# Side-chain chemistry of a minibinder for an L,D-TPase domain protein

The target was an L,D-TPase catalytic domain-containing protein from Thermoanaerobacterium.

Target sequence: MSIPRDYTIYANFYTSRDYKGNLTLRDSNGFIVFGPVECLGRGTSDANNNYDHTNWMLIDADTPTGTYYTSIGSILSPLSSYGPNPVIELDPVGGNALLAANNGRSGFLIHGGDPDANANDIWYPLRPTYGCIRLSNNNQQALIAKIKSISIEGLGVLYVNNSL

Starting binder: MDKIDIVEKYKDKAVELFKDEAKSKKELLRLELIAVELLFESIDAILNGNPSAEETKKFDEKELKKFLTEEKKEKFDKIFEEFLKEIKELLK

Here is the predicted structure of the unmutated complex.
């Protein structure tokens, strides 16, 4: 009755989220149709200098490993934070993602935003979020366009892993 | 062939065991998600030595096996052994 999924996104990271990972989009047959492109799944240290960003239960920590259902969302304000393209909404359904959600984390997205102002940052030109996965604005635009070209309803899955 | 390609290959092999056991496309997708999670937890355990990954692996494996006949459990174990061999060879 329900449609299973039209695409799969893999967001692949090192155990340290200070380093950029890579993101690929695969169609329903498993073929890569977009990427790899750089992505960042690093939470912010500026709000809480003392907390362990890898503690998936903490608000604003790194994007949890695990599984998410995905859908195309709206364009969010401010554009400097989210970019000029629709976000991808992430519904945590398994692994550390589900544990984090059960512990009160929410609002997981894939989105763009203005580039980092500091070229000396390890994650340049991307910048940390509050637990979302960030792409460049150009890559977010291309990702959304590709998803729409292969999926009428935009329904898919995301796997976040630390396999790099 | 990279780690993700290996995950995709062994996910497809595992999902084939569930096609006759899943009662709906939605249930089959859920089993696929658990299978992929198990495969990544295994890579995390091998690569990073994470003890919590071993606990979540055991849970995920148990959940998947609830859907398999005894014959298919043996096939699943063989598929998983082949996955571990292939991933360990890649990670050398």

Nothing here was measured experimentally; all structures and binding effects were computational predictions.

## Round 1: I4V

Ile4, in the binder's first helix, packed against the target's Tyr10 and Asn12. Relative to the parent (the best design so far, here the starting binder), I4V made the predicted interaction neither stronger nor weaker. Valine kept Tyr10 but no longer reached Asn12, suggesting that the latter contact was dispensable. The parent was retained.

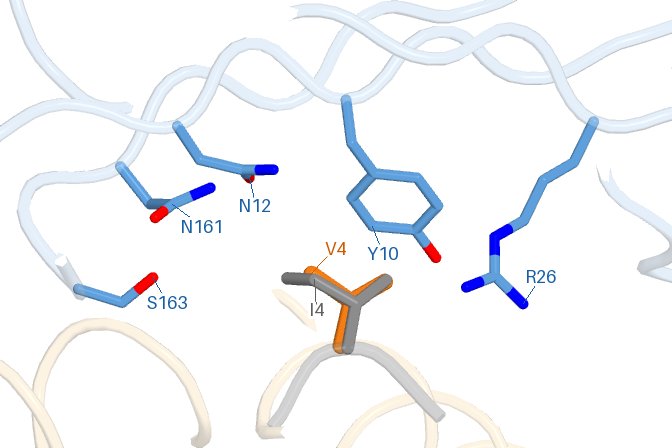
I4V near the target's Tyr10 and Asn12, with the old side chain gray, the new one orange and target residues blue. Dashes in these pictures mark polar contacts in a single prediction; the text counts only contacts that most of the models share.

## Round 2: L33Q and L47Y

In the binder's second helix, Leu33 lay against the target's Tyr69, Val157 and Tyr159, and Leu47 touched its Ser163. L33Q with L47Y was predicted to leave binding essentially unchanged. The binder shifted, Gln33 hydrogen-bonded to Tyr69, and Tyr47 found no lasting partner. Binder Asp5 lost its salt bridge to target Arg26, but new hydrogen bonds elsewhere may have compensated. Neither mutation was kept.

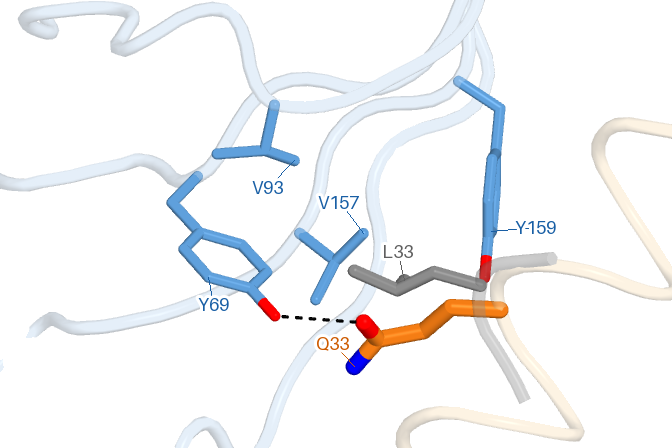
L33Q beside the target's Tyr69, Val157 and Tyr159.

## Round 3: E8F

Glu8, in the binder's first helix, hydrogen-bonded to the target's Tyr10 and packed against both Tyr10 and Arg26. With E8F in place, predicted binding was far weaker than for the parent. Phenylalanine preserved the packing but could not form the hydrogen bond. A carboxylate probably suited this site, between a hydroxyl and a positive charge, better than a nonpolar ring.

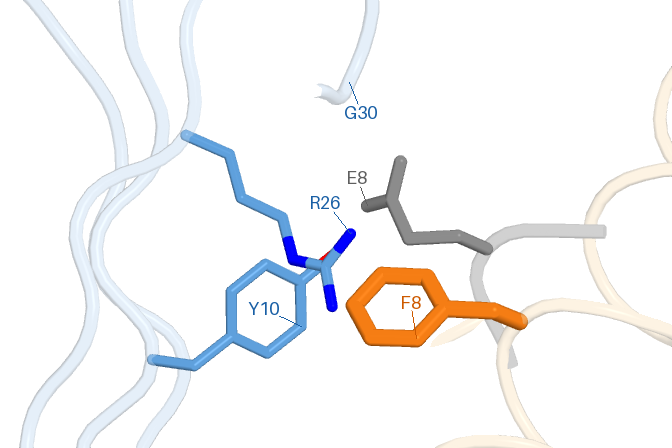
E8F with the target's Tyr10 and Arg26.

## Round 4: E8T

E8T put a short, polar residue in place of the same glutamate, the partner of target Tyr10 and Arg26. Our calculations indicated that it strongly disfavored complex formation. Thr8 only grazed Tyr10, and the salt bridge from binder Asp5 to Arg26 disappeared. Polarity alone was apparently insufficient without glutamate's reach and charge.

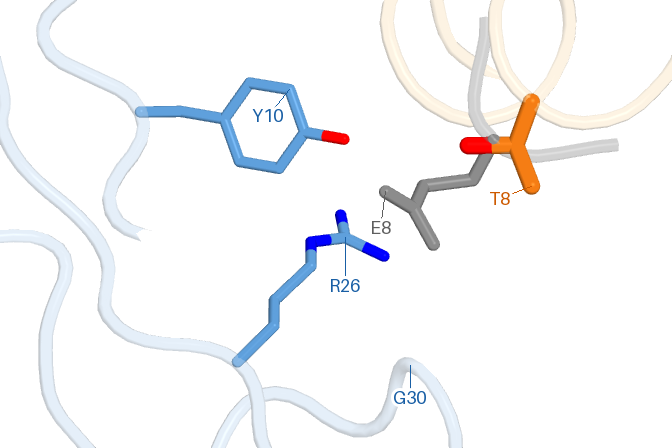
E8T near the target's Tyr10 and Arg26.

## Round 5: E8V and L33F

E8V replaced the binder's hydrogen-bond partner for target Tyr10, while L33F enlarged the leucine resting on target Tyr69, Val157 and Tyr159. When the pair was modeled, the complex was greatly destabilized. Val8 hardly reached Tyr10 or Arg26, and Phe33 exchanged Val157 for the target's Thr67 and Val93. Losing Glu8 could have accounted for the result, so the effect of Phe33 remained unknown.

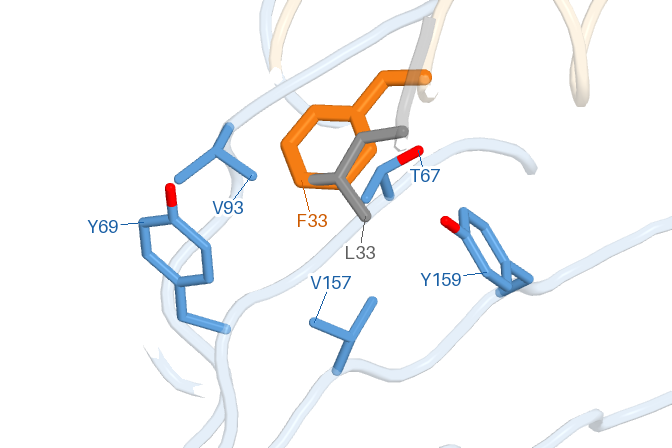
L33F among the target's Thr67, Tyr69, Val93, Val157 and Tyr159.

## Round 6: I4M

I4M placed a longer, unbranched chain where binder Ile4 met target Tyr10 and Asn12. Relative to the parent, it made the predicted interaction weaker. Methionine touched the same residues, so the contacts did not explain the loss. Since valine had been tolerated, the site may have preferred a compact, branched side chain to a flexible one.

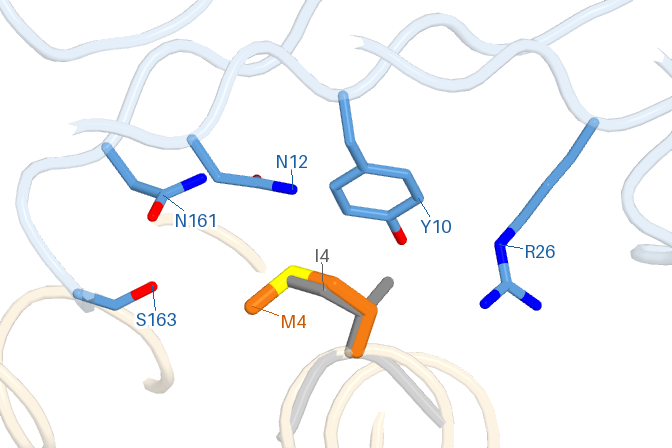
I4M beside the target's Tyr10 and Asn12.

## Round 7: E8M and V36L

The binder's Glu8 had engaged target Tyr10 and Arg26, and its Val36, in the second helix, had packed against target Tyr159. In our computational screen, E8M with V36L was predicted to weaken binding severely. No reliable binding arrangement emerged, leaving the new contacts unknown. Removing the carboxylate was again a plausible cause, although Leu36 might also have contributed.

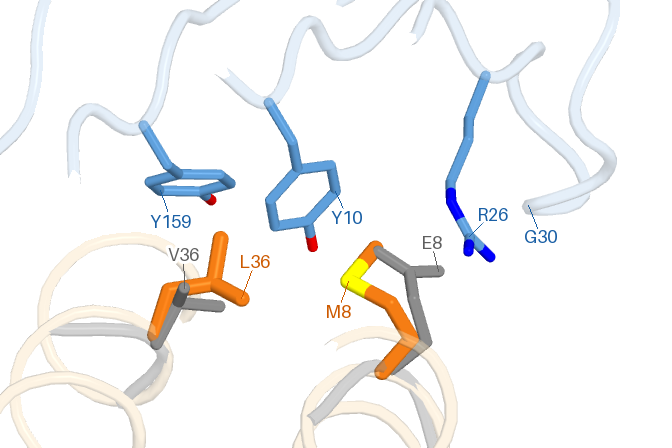
E8M and V36L laid onto the parent's pose, near the target's Tyr10, Arg26 and Tyr159.

## Round 8: L47A

Binder Leu47 rested against Ser163, in the target's C-terminal tail. With L47A in place, computed binding was much weaker than for the parent. Alanine made no sustained target contact, but neither had Tyr47 in round 2, so that loss was an incomplete explanation. Bulk at this position may have helped to support the binder's own structure.

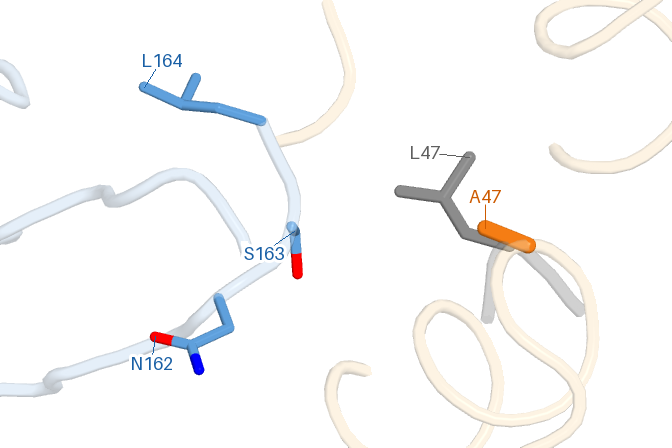
L47A near the target's Asn162, Ser163 and Leu164.

## Round 9: K3Q and E8N

In the binder's first helix, Lys3 hydrogen-bonded to the backbone of target Ser163, and Glu8 to target Tyr10. Our calculations indicated that K3Q with E8N heavily disfavored complex formation. The binder could not be placed with confidence. Asparagine, shorter than glutamate and uncharged, probably shared the shortcomings of threonine, but its effect could not be separated from that of Gln3.

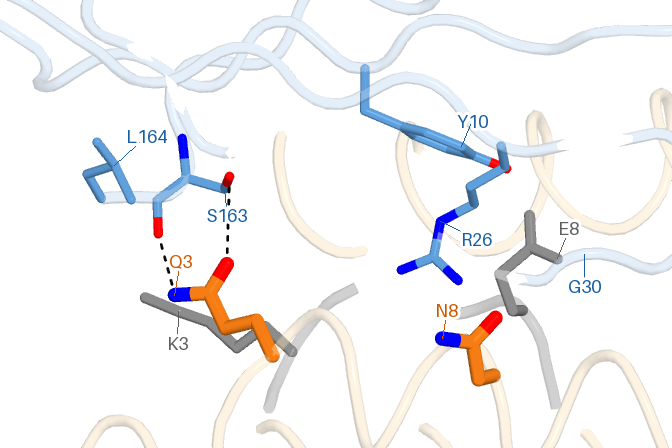
E8N and K3Q with the target's Tyr10, Arg26 and Ser163.

## Round 10: L29Y

Leu29, in the binder's second helix, packed against the target's Pro4, Arg5 and Tyr69. When L29Y was modeled, the stability of the complex was largely unaffected. Tyrosine kept Arg5 and traded the other partners for target Ile3. The target's N-terminal loop thus seemed to accept different ways of packing a large side chain. The parent stayed as it was.

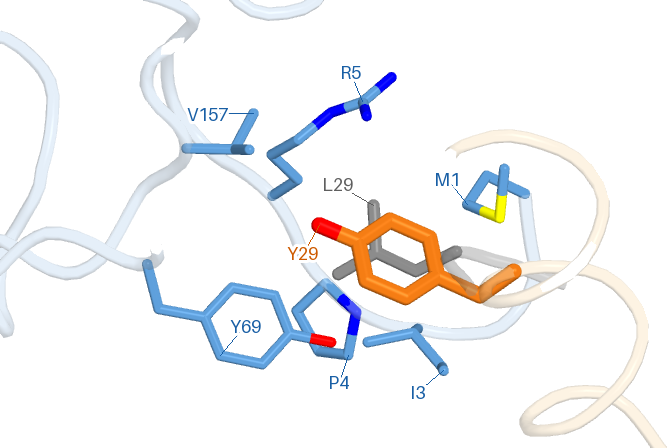
L29Y with the target's Ile3, Pro4, Arg5 and Tyr69.

## Round 11: L47E

L47E introduced a negative charge where binder Leu47 touched target Ser163. Relative to the parent, it weakened the predicted interaction, though less than alanine had. Glu47 had no persistent target contact, and binder Ile43 also lost its packing against Ser163. Taken together, the variants suggested a preference for a large, mostly nonpolar residue at position 47.

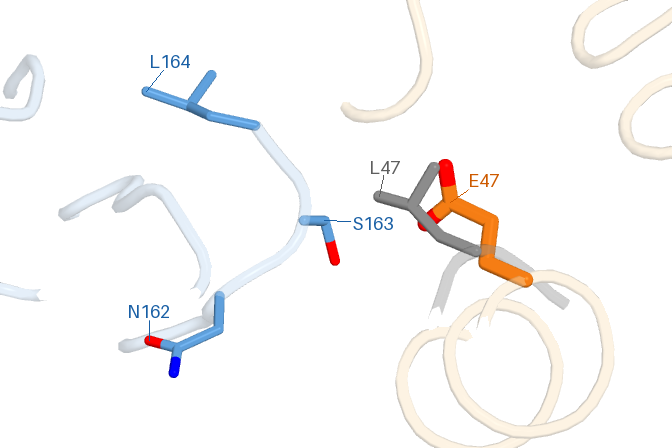
L47E beside the target's Asn162, Ser163 and Leu164.

## Round 12: I43A

Binder Ile43, one helical turn before Leu47, also packed against target Ser163. I43A was predicted to weaken binding sharply. The calculation gave no trustworthy placement for the binder. Trimming isoleucine to a methyl group may have removed support for the target's tail or loosened the binder's own packing.

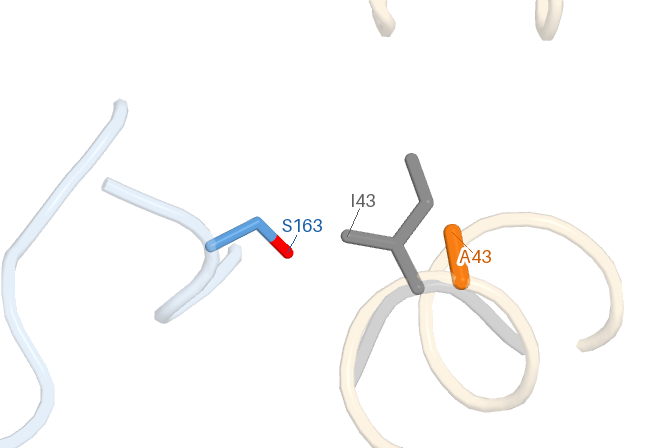
I43A next to the target's Ser163.

## Round 13: E32F and F40Q

In the binder's second helix, Glu32 formed a salt bridge with target Arg5, and Phe40 nestled among target Tyr10, Tyr159, Asn161 and Ser163. With E32F and F40Q in place, modeled binding was far weaker than for the parent. The bound arrangement was too uncertain to interpret. Losing either the charge pair or the aromatic packing could have been responsible.

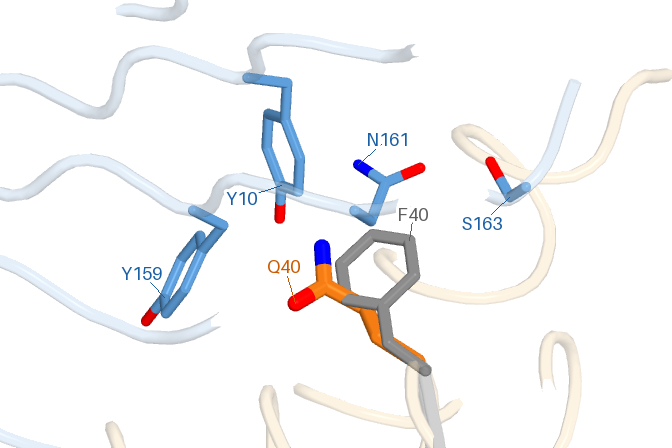
F40Q laid onto the parent's pose, among the target's Tyr10, Tyr159, Asn161 and Ser163.

## Round 14: D5T and L29A

Binder Asp5 formed a salt bridge with target Arg26, while binder Leu29 covered target Pro4, Arg5 and Tyr69. Our calculations indicated that D5T with L29A strongly disfavored complex formation. Neither new residue maintained a target contact, and binder Glu32 lost its salt bridge to Arg5. The binder's hold on both arginines had apparently loosened, but neither mutation could be blamed individually.

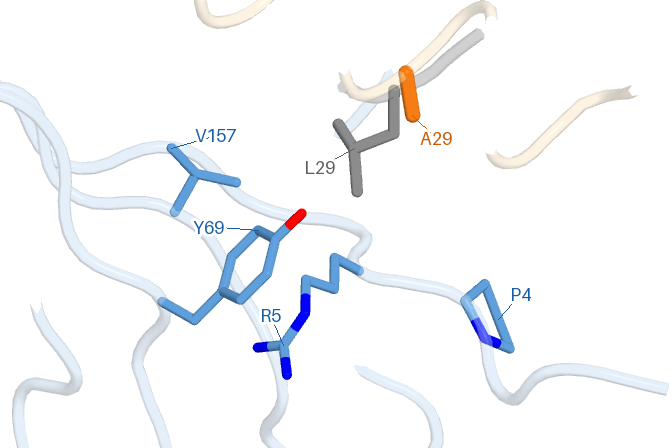
L29A near the target's Pro4, Arg5 and Tyr69.

## Round 15: T56M

Thr56, in the binder's third helix, had no consistent contact with the target. When T56M was modeled, the complex was stabilized. Methionine reached the target's Gly95 and Leu99, and its long nonpolar chain probably extended the interface over surface that threonine had left uncovered. Binder Glu37 also gained a hydrogen bond to target Thr67, although this had appeared in unimproved variants too. The T56M design became the parent.

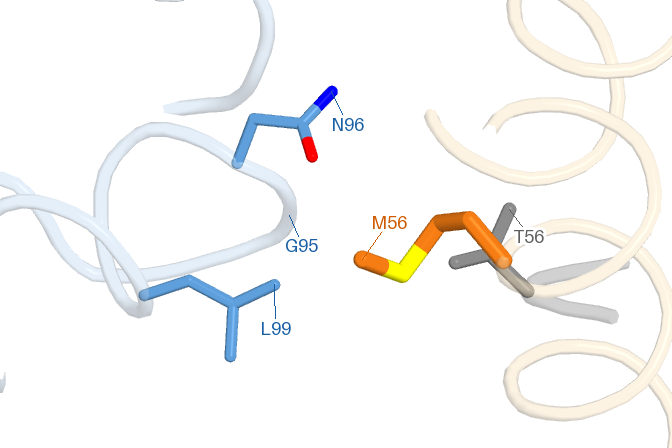
T56M with the target's Gly95, Asn96 and Leu99.

## Round 16: K25A and L31F

In the binder's second helix, Lys25 packed against target Met1, whereas Leu31 had no regular target partner. Relative to the parent carrying T56M, K25A with L31F made the predicted interaction stronger. Ala25 packed against target Pro4, and Phe31 remained without a steady contact. Alanine may have fitted the target's N-terminal loop better, or phenylalanine may have firmed up the binder; the round could not distinguish these possibilities. Both mutations were kept.

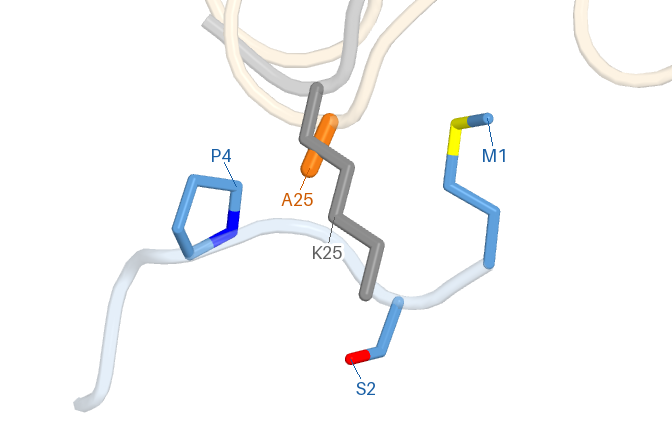
K25A near the target's Met1, Ser2 and Pro4.

## The best design and what the target favored

The best design carried K25A, L31F and T56M. It had a confidently modeled interface and was predicted to bind far better than the starting binder.

Final binder: MDKIDIVEKYKDKAVELFKDEAKSAKELLRFELIAVELLFESIDAILNGNPSAEEMKKFDEKELKKFLTEEKKEKFDKIFEEFLKEIKELLK

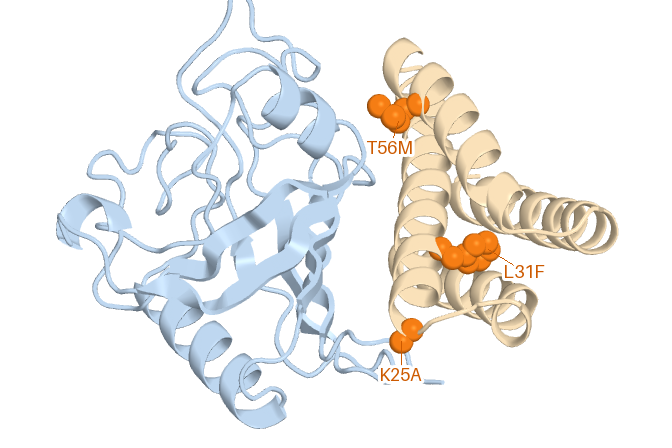
The whole final complex, with the target pale blue, the binder pale orange and the side chains that differ from the start as orange spheres.

The predictions favored glutamate at binder position 8, facing target Tyr10 and Arg26; every variant lacking it fared far worse. They also favored a compact, branched residue at position 4, and nonpolar bulk at 43 and 47 beside target Ser163. Methionine at 56, reaching target Gly95 and Leu99, was the only improvement traced to a single mutation, while Ala25 and Phe31 were supported only as a pair.

Evidence from paired mutations was less specific. It favored keeping the binder's Asp5 and Glu32 opposite target Arg26 and Arg5, Phe40 against the target's Tyr10 and Tyr159, and Lys3 and Val36 in place. Position 29 accepted leucine or tyrosine, and position 33 tolerated glutamine, at least alongside Tyr47.

The changes to avoid, according to the predictions, were replacing Glu8, putting methionine at 4, shrinking 43 or 47 to alanine, and placing a negative charge at 47.